# Substitutions in a minibinder against spiralin

The target was spiralin, from Spiroplasma citri.

Target sequence: CNKTESNNLSIVKTIAVPATVATANPKQVTNAEIKTALEANVLKAVQGVVKTATAADFQFDVYQDNKGTSLTTINLEEGNVEVYVQITPAKDKTVVIGETGYIKVTLPKIKVDISGVVIDQQIVEIKAADPKQVTKDELNAVNTYATLASAVLEAIKNKAPNAGASDFEITNNCDAGDYSAQKDVKVTVKAKDESPNISGEFKVNAKVKATLAPPKAG

Starting binder sequence: MIDYTRPQAQRTLSALVAFYFSLKEALAQSKGSKKKEKEIEAQIDETVELMEEVAEKNGLSVEEYVERHLQ

Structure prediction before any mutation:
């Protein structure tokens, strides 16, 4: 048998996973939105065959399976979805020839943006060795105070039901000093970079007071 | 030391119970990282302590709210 021609699409076996899929509705992502999300990576795959190829030299279709079943919409809010891509030459173009098989591509779950979340002012009590001289280390307890954290999770889950305590972190930049009376503080709630569920950040107003910690044993 | 009205206490206890179970899930997902496990376990302990305190001060039952959450 002769070797496959150097411009034959049949040598393309993979297409890079897109970072995101832009959509008007993550529960009903359309075929057109999927194709838009894949365009750059399909072009790169074709350019791996013919470096000078352009988008005009080929077309591609997106299917729900490796048998060519039509795909209309998918739900990317619930999880990643596998789709199948076939690339073919554009009509009357010869820069590339042949066709690919049905190449599996995993489309990523769409993260919910939490930047618009607002919650009521929170009340935080922490324990300190001296409430009039609270240290920066002691102020880290603000970030994990359970009623603050639980209110944050509740607000996040109202917008992103699949989110949990592992999806965000709370931080503060409070100054060390006298917290024997309540002080107004802003804390930041930020989606973790590795969260599959949420993105963005928002701020929470809190009143922070310290009370005397029990002496530590030993 | 925080004084809640009874409706505020009820909402707070419900939120603490939900957070407790979310922390339990986070703990299960963190197996293999001793640092993360220790941090999450400390948050669980604080959350349980606050659930008990809020419930006691306001005449509520932690067991009732846990059961409600699990249904």
């Amino acid at each position: 048998c002769n070797k496959t021609e150097s411009n034959n699409l049949s040598i393309v076996k993979t297409i890079a996973v897109p970072a995101t899929v832009a959509t008007a509705n993550p529960k009903q992502v359309t075929n057109a939105e999927i194709k838009t999300a894949l365009e750059a990576n399909v072009l790169k795959a074709v350019q791996g065959v013919v470096k000078t190829a352009t988008a005009a030299d080929f077309q591609f279709d997106v299917y729900q399976d490796n048998k060519g079943t039509s795909l209309t919409t998918i739900n990317l809010e619930e999880g990643n979805v596998e789709v199948y891509v076939q690339i073919t030459p554009a009509k009357d173009k010869t820069v590339v020839i042949g066709e690919t098989g049905y190449i599996k591509v995993t489309l990523p779950k769409i993260k919910v943006d939490i930047s618009g979340v607002v919650i009521d002012q929170q009340i935080v009590e922490i324990k300190a060795a001296d409430p009039k001289q609270v240290t920066k280390d002691e102020l880290n307890a603000v970030n994990t105070y359970a009623t603050l954290a639980s209110a944050v999770l509740e607000a996040i889950k109202n917008k992103a039901p699949n989110a949990g305590a592992s999806d965000f972190e709370i931080t503060n930049n409070c100054d060390a000093g006298d917290y024997s009376a309540q002080k107004d503080v802003k804390v930041t709630v930020k989606a973790k970079d590795e969260s599959p569920n949420i993105s963005g950040e928002f701020k929470v107003n809190a009143k922070v007071k310290a009370t005397l910690a029990p002496p530590k044993a030993g | 030391m925080i004084d809640y009205t009874r409706p505020q206490a009820q909402r707070t206890l419900s939120a603490l119970v939900a957070f407790y179970f979310s922390l339990k899930e986070a703990l299960a997902q963190s197996k293999g990282s001793k640092k993360k496990e220790k941090e999450i376990e400390a948050q669980i302990d604080e959350t349980v302590e606050l659930m008990e305190e809020v419930a006691e001060k306001n005449g509520l039952s932690v067991e009732e709210y846990v059961e409600r959450h699990l249904q």

All structures and outcomes here were predicted by computation, and none was tested experimentally.

Trial 1. With Q43T, the binder ended up with far weaker predicted binding than the starting design. Q43, in the binder's second helix, had rested against the target's T144, whereas the variant could not be placed reliably on the target. Threonine is shorter than glutamine and branches near the backbone, so it may have lacked the reach or suited the helix less well.

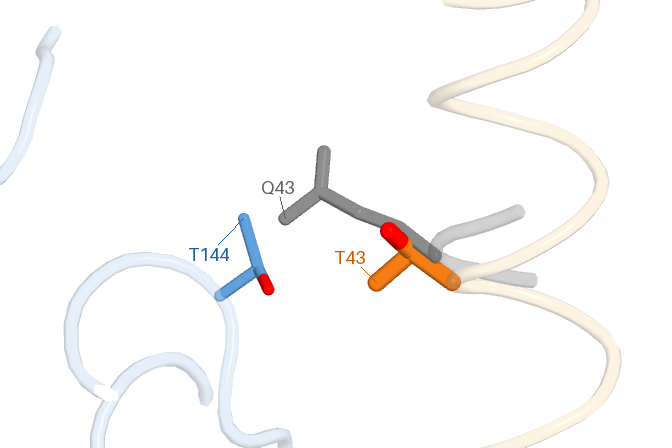
Q43T beside target T144, with the old side chain in gray, the new one in orange and the target residue in blue. Dashes in these pictures mark polar contacts in a single prediction; the text follows the consensus of the predictions, so the two can differ.

Trial 2. According to the model, T12I with K35E probably lowered affinity sharply. Binder T12, in the first helix, had grazed target T147, while binder K35, in the second, had no lasting contact. No dependable complex emerged, and the two substitutions could not be judged separately.

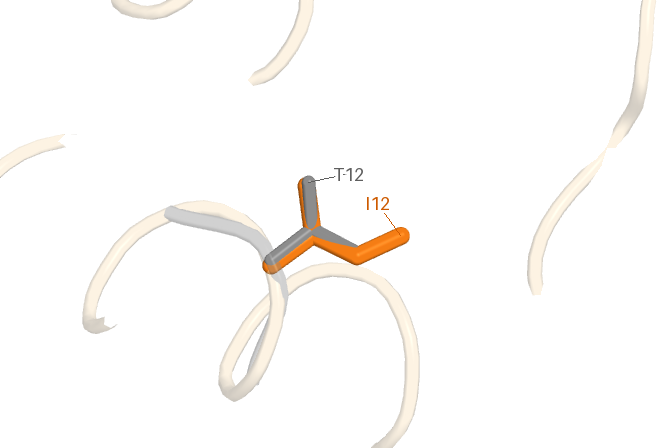
T12I, with the old binder overlaid on the new pose and no target residue near enough to draw.

Trial 3. The E46V variant performed far worse in the prediction than the current lead, still the starting design. E46, in the binder's second helix, had lightly touched target T144, Y145 and A146. Valine left the binding mode uncertain, an effect that such faint contacts did not explain.

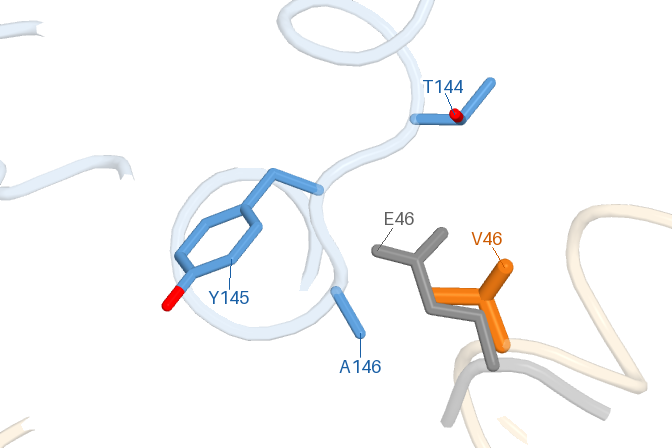
E46V with target T144, Y145 and A146.

Trial 4. Here F19Y raised predicted binding and was carried forward. F19, in the binder's first helix, had lain against a largely nonpolar patch formed by target A149, S150, L153 and A165. Tyrosine kept those contacts and also reached target A146. Its hydroxyl made no identified hydrogen bond to the target, so the benefit may have come from a slightly longer aromatic side chain fitting the patch better.

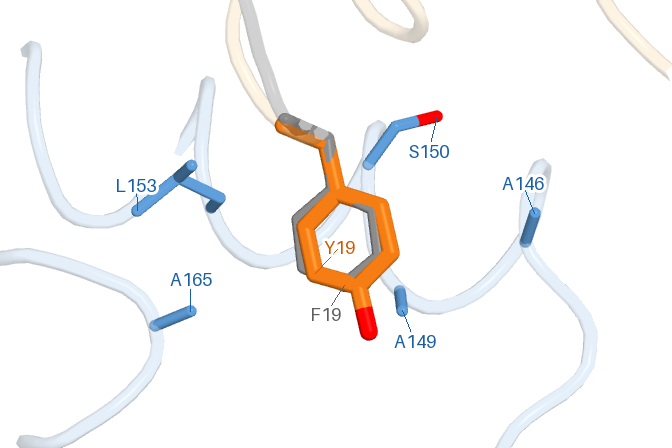
F19Y with target A146, A149, S150, L153 and A165.

Trial 5. Against the target, the Y19S variant was predicted to perform far worse than the current lead. It lacked the ring that had covered target A146, A149, S150, L153 and A165, and it found no convincing bound position. A small polar side chain probably could not replace that broad surface.

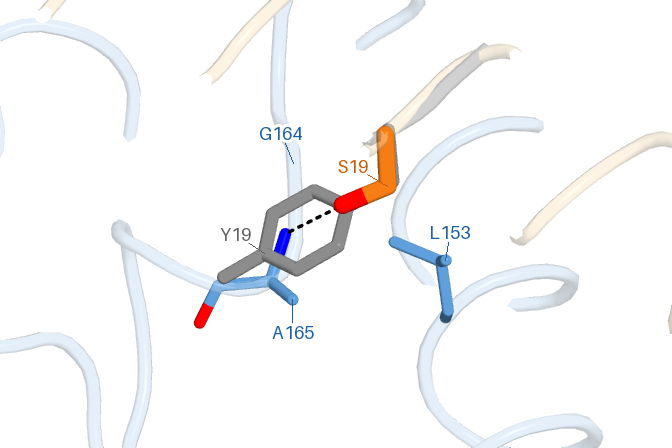
Y19S near target L153, G164 and A165, with the old binder overlaid on the new pose.

Trial 6. As for I40Y with E46G, the binder ended up binding better in the model, and both second-helix substitutions were kept. Binder I40 had no regular partner, but tyrosine, longer and with a polar tip, formed a hydrogen bond to target K192. Glycine gave up the faint contact between binder E46 and target T144. The new bond was a plausible source of the gain, although neither substitution was tested alone.

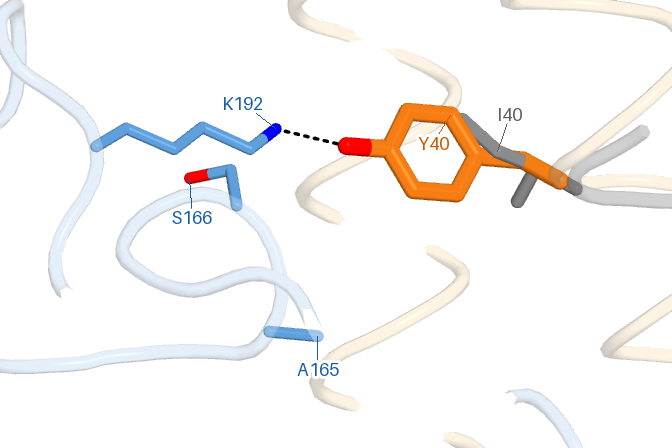
I40Y with target A165, S166 and K192.

Trial 7. Per the model, L16Y probably left affinity about the same, and it was not adopted. L16, in the binder's first helix, had sat against target A146 and T147. Tyrosine lay against target T147 and S150 instead, hydrogen bonding to the former. Binder M1 also exchanged its backbone hydrogen bond to target E125 for packing against target E125 and K209. Gains and losses appeared to cancel.

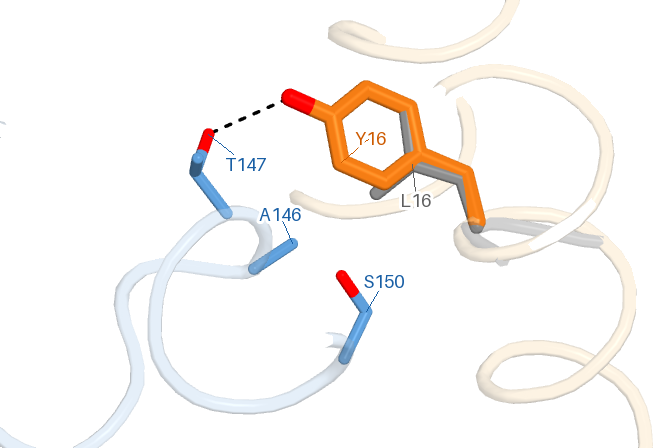
L16Y with target A146, T147 and S150.

Trial 8. The T47W variant fared far worse than the current lead in the prediction. T47, in the binder's second helix, had leaned on target A146. Tryptophan retained that contact, reached target A149 and hydrogen bonded to target S150. Other contacts appeared too, including a salt bridge from binder R11 to target E154, but binder I2, L16 and Y19 lost contact with target I123, T147 and A146, respectively. The bulky ring may have shifted the binder into a poorer overall fit.

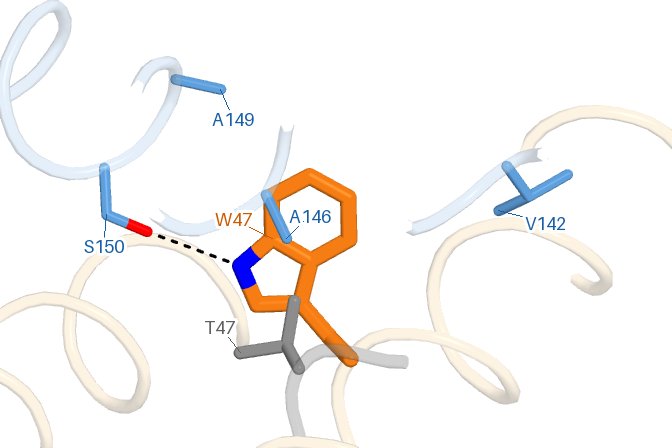
T47W with target V142, A146, A149 and S150.

Trial 9. Here Y19V greatly lowered predicted binding. Without the tyrosine spanning the target patch around A149 and L153, the binder had no reliable placement. Valine is nonpolar, yet it failed as serine had, suggesting that this position needed the size and flat face of an aromatic ring.

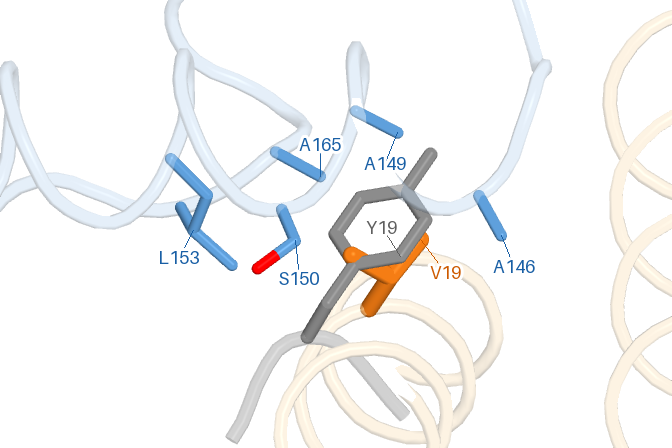
Y19V with target A146, A149, S150, L153 and A165.

Trial 10. With S22D, the binder ended up binding worse in the model. S22, in its first helix, had hydrogen bonded to the backbone of target A165. Aspartate kept such a bond, met target L153 and formed a salt bridge with target K157, but the bond from binder Y40 to target K192 disappeared. Accommodating a larger, charged group and stripping away its water may have cost more than the salt bridge returned.

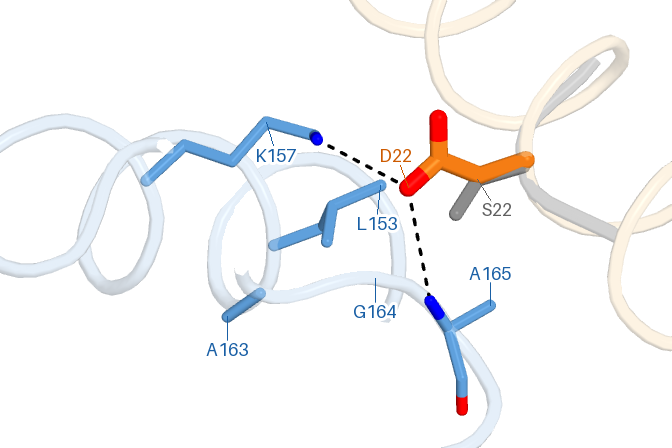
S22D with target L153, K157, A163, G164 and A165.

Trial 11. Y4T with Y40S probably reduced affinity by a wide margin, according to the model. Y4, in the binder's opening loop, had brushed target T147, and binder Y40 had bonded to target K192. Neither shorter replacement held a contact. New interactions of binder T12 with target T147 and binder K36 with target E194 evidently did not compensate, though the loss could not be assigned to either tyrosine alone.

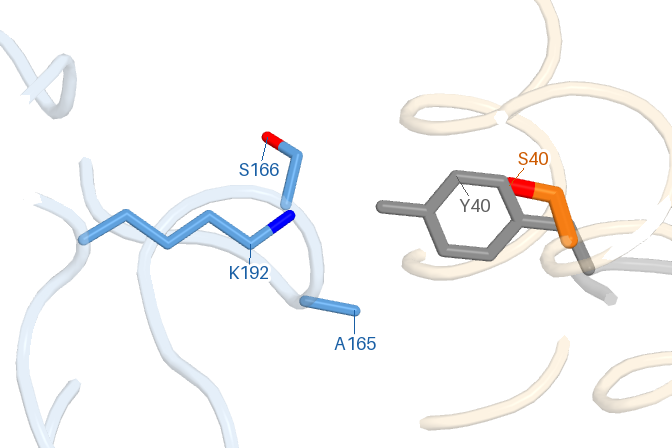
Y40S with target A165, S166 and K192.

Trial 12. The variant carrying Y40I and T47V was predicted to perform worse than the current lead. Isoleucine could not keep the hydrogen bond to target K192, and valine only skimmed target N143 and A146, where threonine had rested against A146. Binder L16 moved from target A146 and T147 to S150, and binder A26 left target S166. Binder R11 and A42 gained polar contacts, apparently too little to offset this. Either substitution could have been responsible.

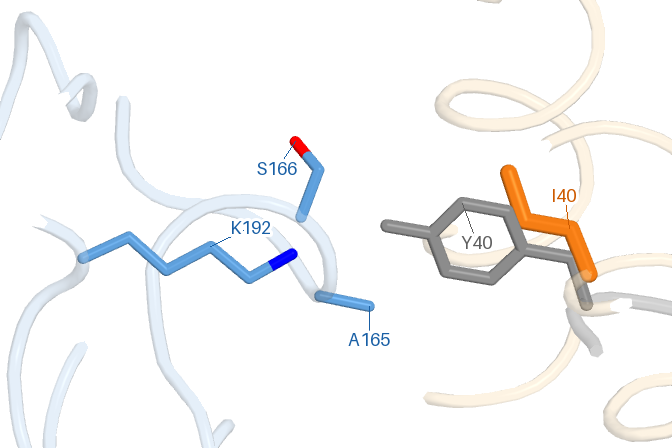
Y40I with target A165, S166 and K192.

Trial 13. Here L50S raised predicted binding and joined the current lead. L50, in the binder's second helix, had pressed against target Y145 and A146, whereas serine only grazed A146. Elsewhere, binder I2 and T12 gained contact with target Y145 and T147, respectively, and binder R11 formed a salt bridge with target E154, while binder Y19 lost target A146. The smaller side chain may have let the opening loop and first helix settle more favorably.

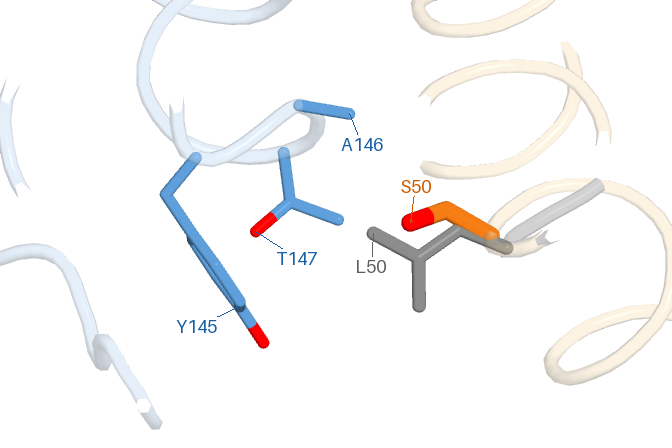
L50S with target Y145, A146 and T147.

Trial 14. The A15G variant performed on par with the current lead in the model and was not kept. The methyl group of A15, in the binder's first helix, had met target S150, which glycine scarcely reached. Binder I2 and T12 lost their newly gained contacts, while binder Q29 hydrogen bonded to target S166 and binder K36 paired with target E194. The methyl group seemed dispensable, perhaps because these changes balanced.

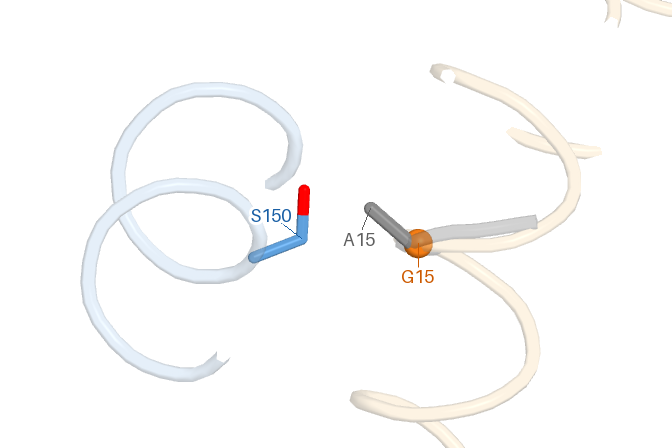
A15G with target S150.

Trial 15. As for Y19F with S22D, the binder ended up with weaker predicted binding. Phenylalanine covered the same target residues as tyrosine. Aspartate again met target L153 and paired with target K157, but this time the hydrogen bond to the backbone of target A165 was lost. Both residues had been the poorer choice in single-substitution comparisons, so both may have contributed.

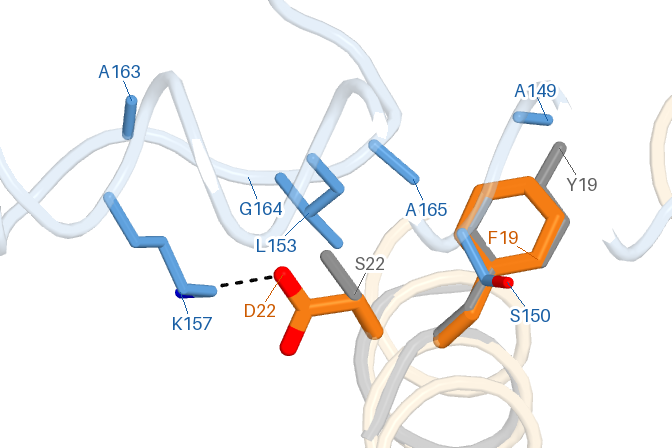
Y19F and S22D with target residues including A149, S150, L153, K157 and A165.

Trial 16. Per the model, S22L probably lowered affinity severely. Leucine had no hydroxyl to replace the bond from binder S22 to the backbone of target A165, and no trustworthy complex was obtained. Together with the aspartate variants, this suggested a tight site suited to a small, uncharged hydrogen-bonding group.

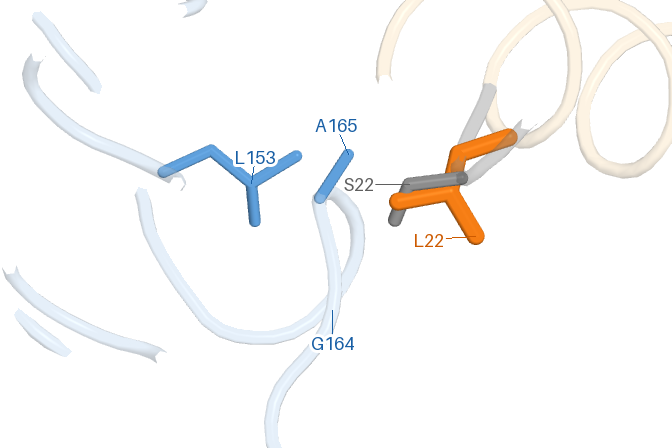
S22L with target L153, G164 and A165.

The best design overall came from trial 13. It carried F19Y, I40Y, E46G and L50S, had a confidently modelled interface, and was predicted to bind far better than the starting design.

Final binder sequence: MIDYTRPQAQRTLSALVAYYFSLKEALAQSKGSKKKEKEYEAQIDGTVESMEEVAEKNGLSVEEYVERHLQ

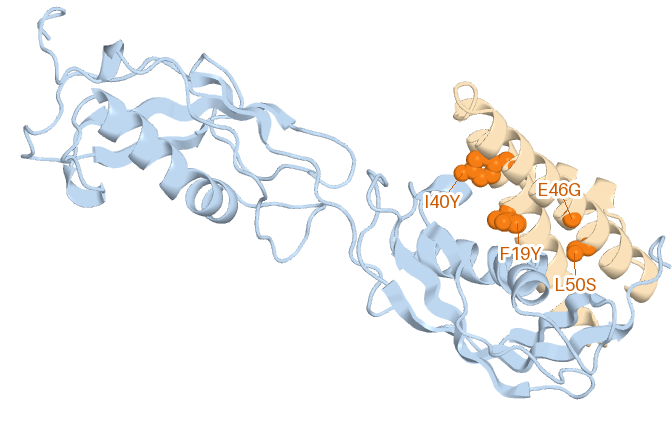
The final complex, with the target in pale blue, the binder in pale orange and side chains that differ from the start as orange spheres.

The predictions favored an interface built around an aromatic ring at binder position 19, tyrosine ahead of phenylalanine, lying across target A149, S150, L153 and A165. Beside it they favored serine at binder position 22, bonded to the target backbone. Along the same helix, binder T12, A15, L16, L23 and A26 supplied packing, and R11 paired with target E154. Binder position 15 tolerated glycine, and position 16 tolerated tyrosine. In the opening loop, the backbone of binder M1 bonded to target E125, and the nonpolar binder I2 lay against target I123, E125 and Y145, though neither was varied.

On the binder's second helix, the predictions favored glutamine at position 43 against target T144 and the small serine over leucine at position 50. They also favored tyrosine at binder position 40, reaching target K192, with glycine at 46, although the separate effects of these two remained unresolved. The choices to avoid in the binder were small nonaromatic residues at 19, aspartate or leucine at 22, threonine at 43, valine at 46 and tryptophan at 47. Added local contacts did not ensure better predicted binding, so each side chain was best judged by how the whole interface fitted around it.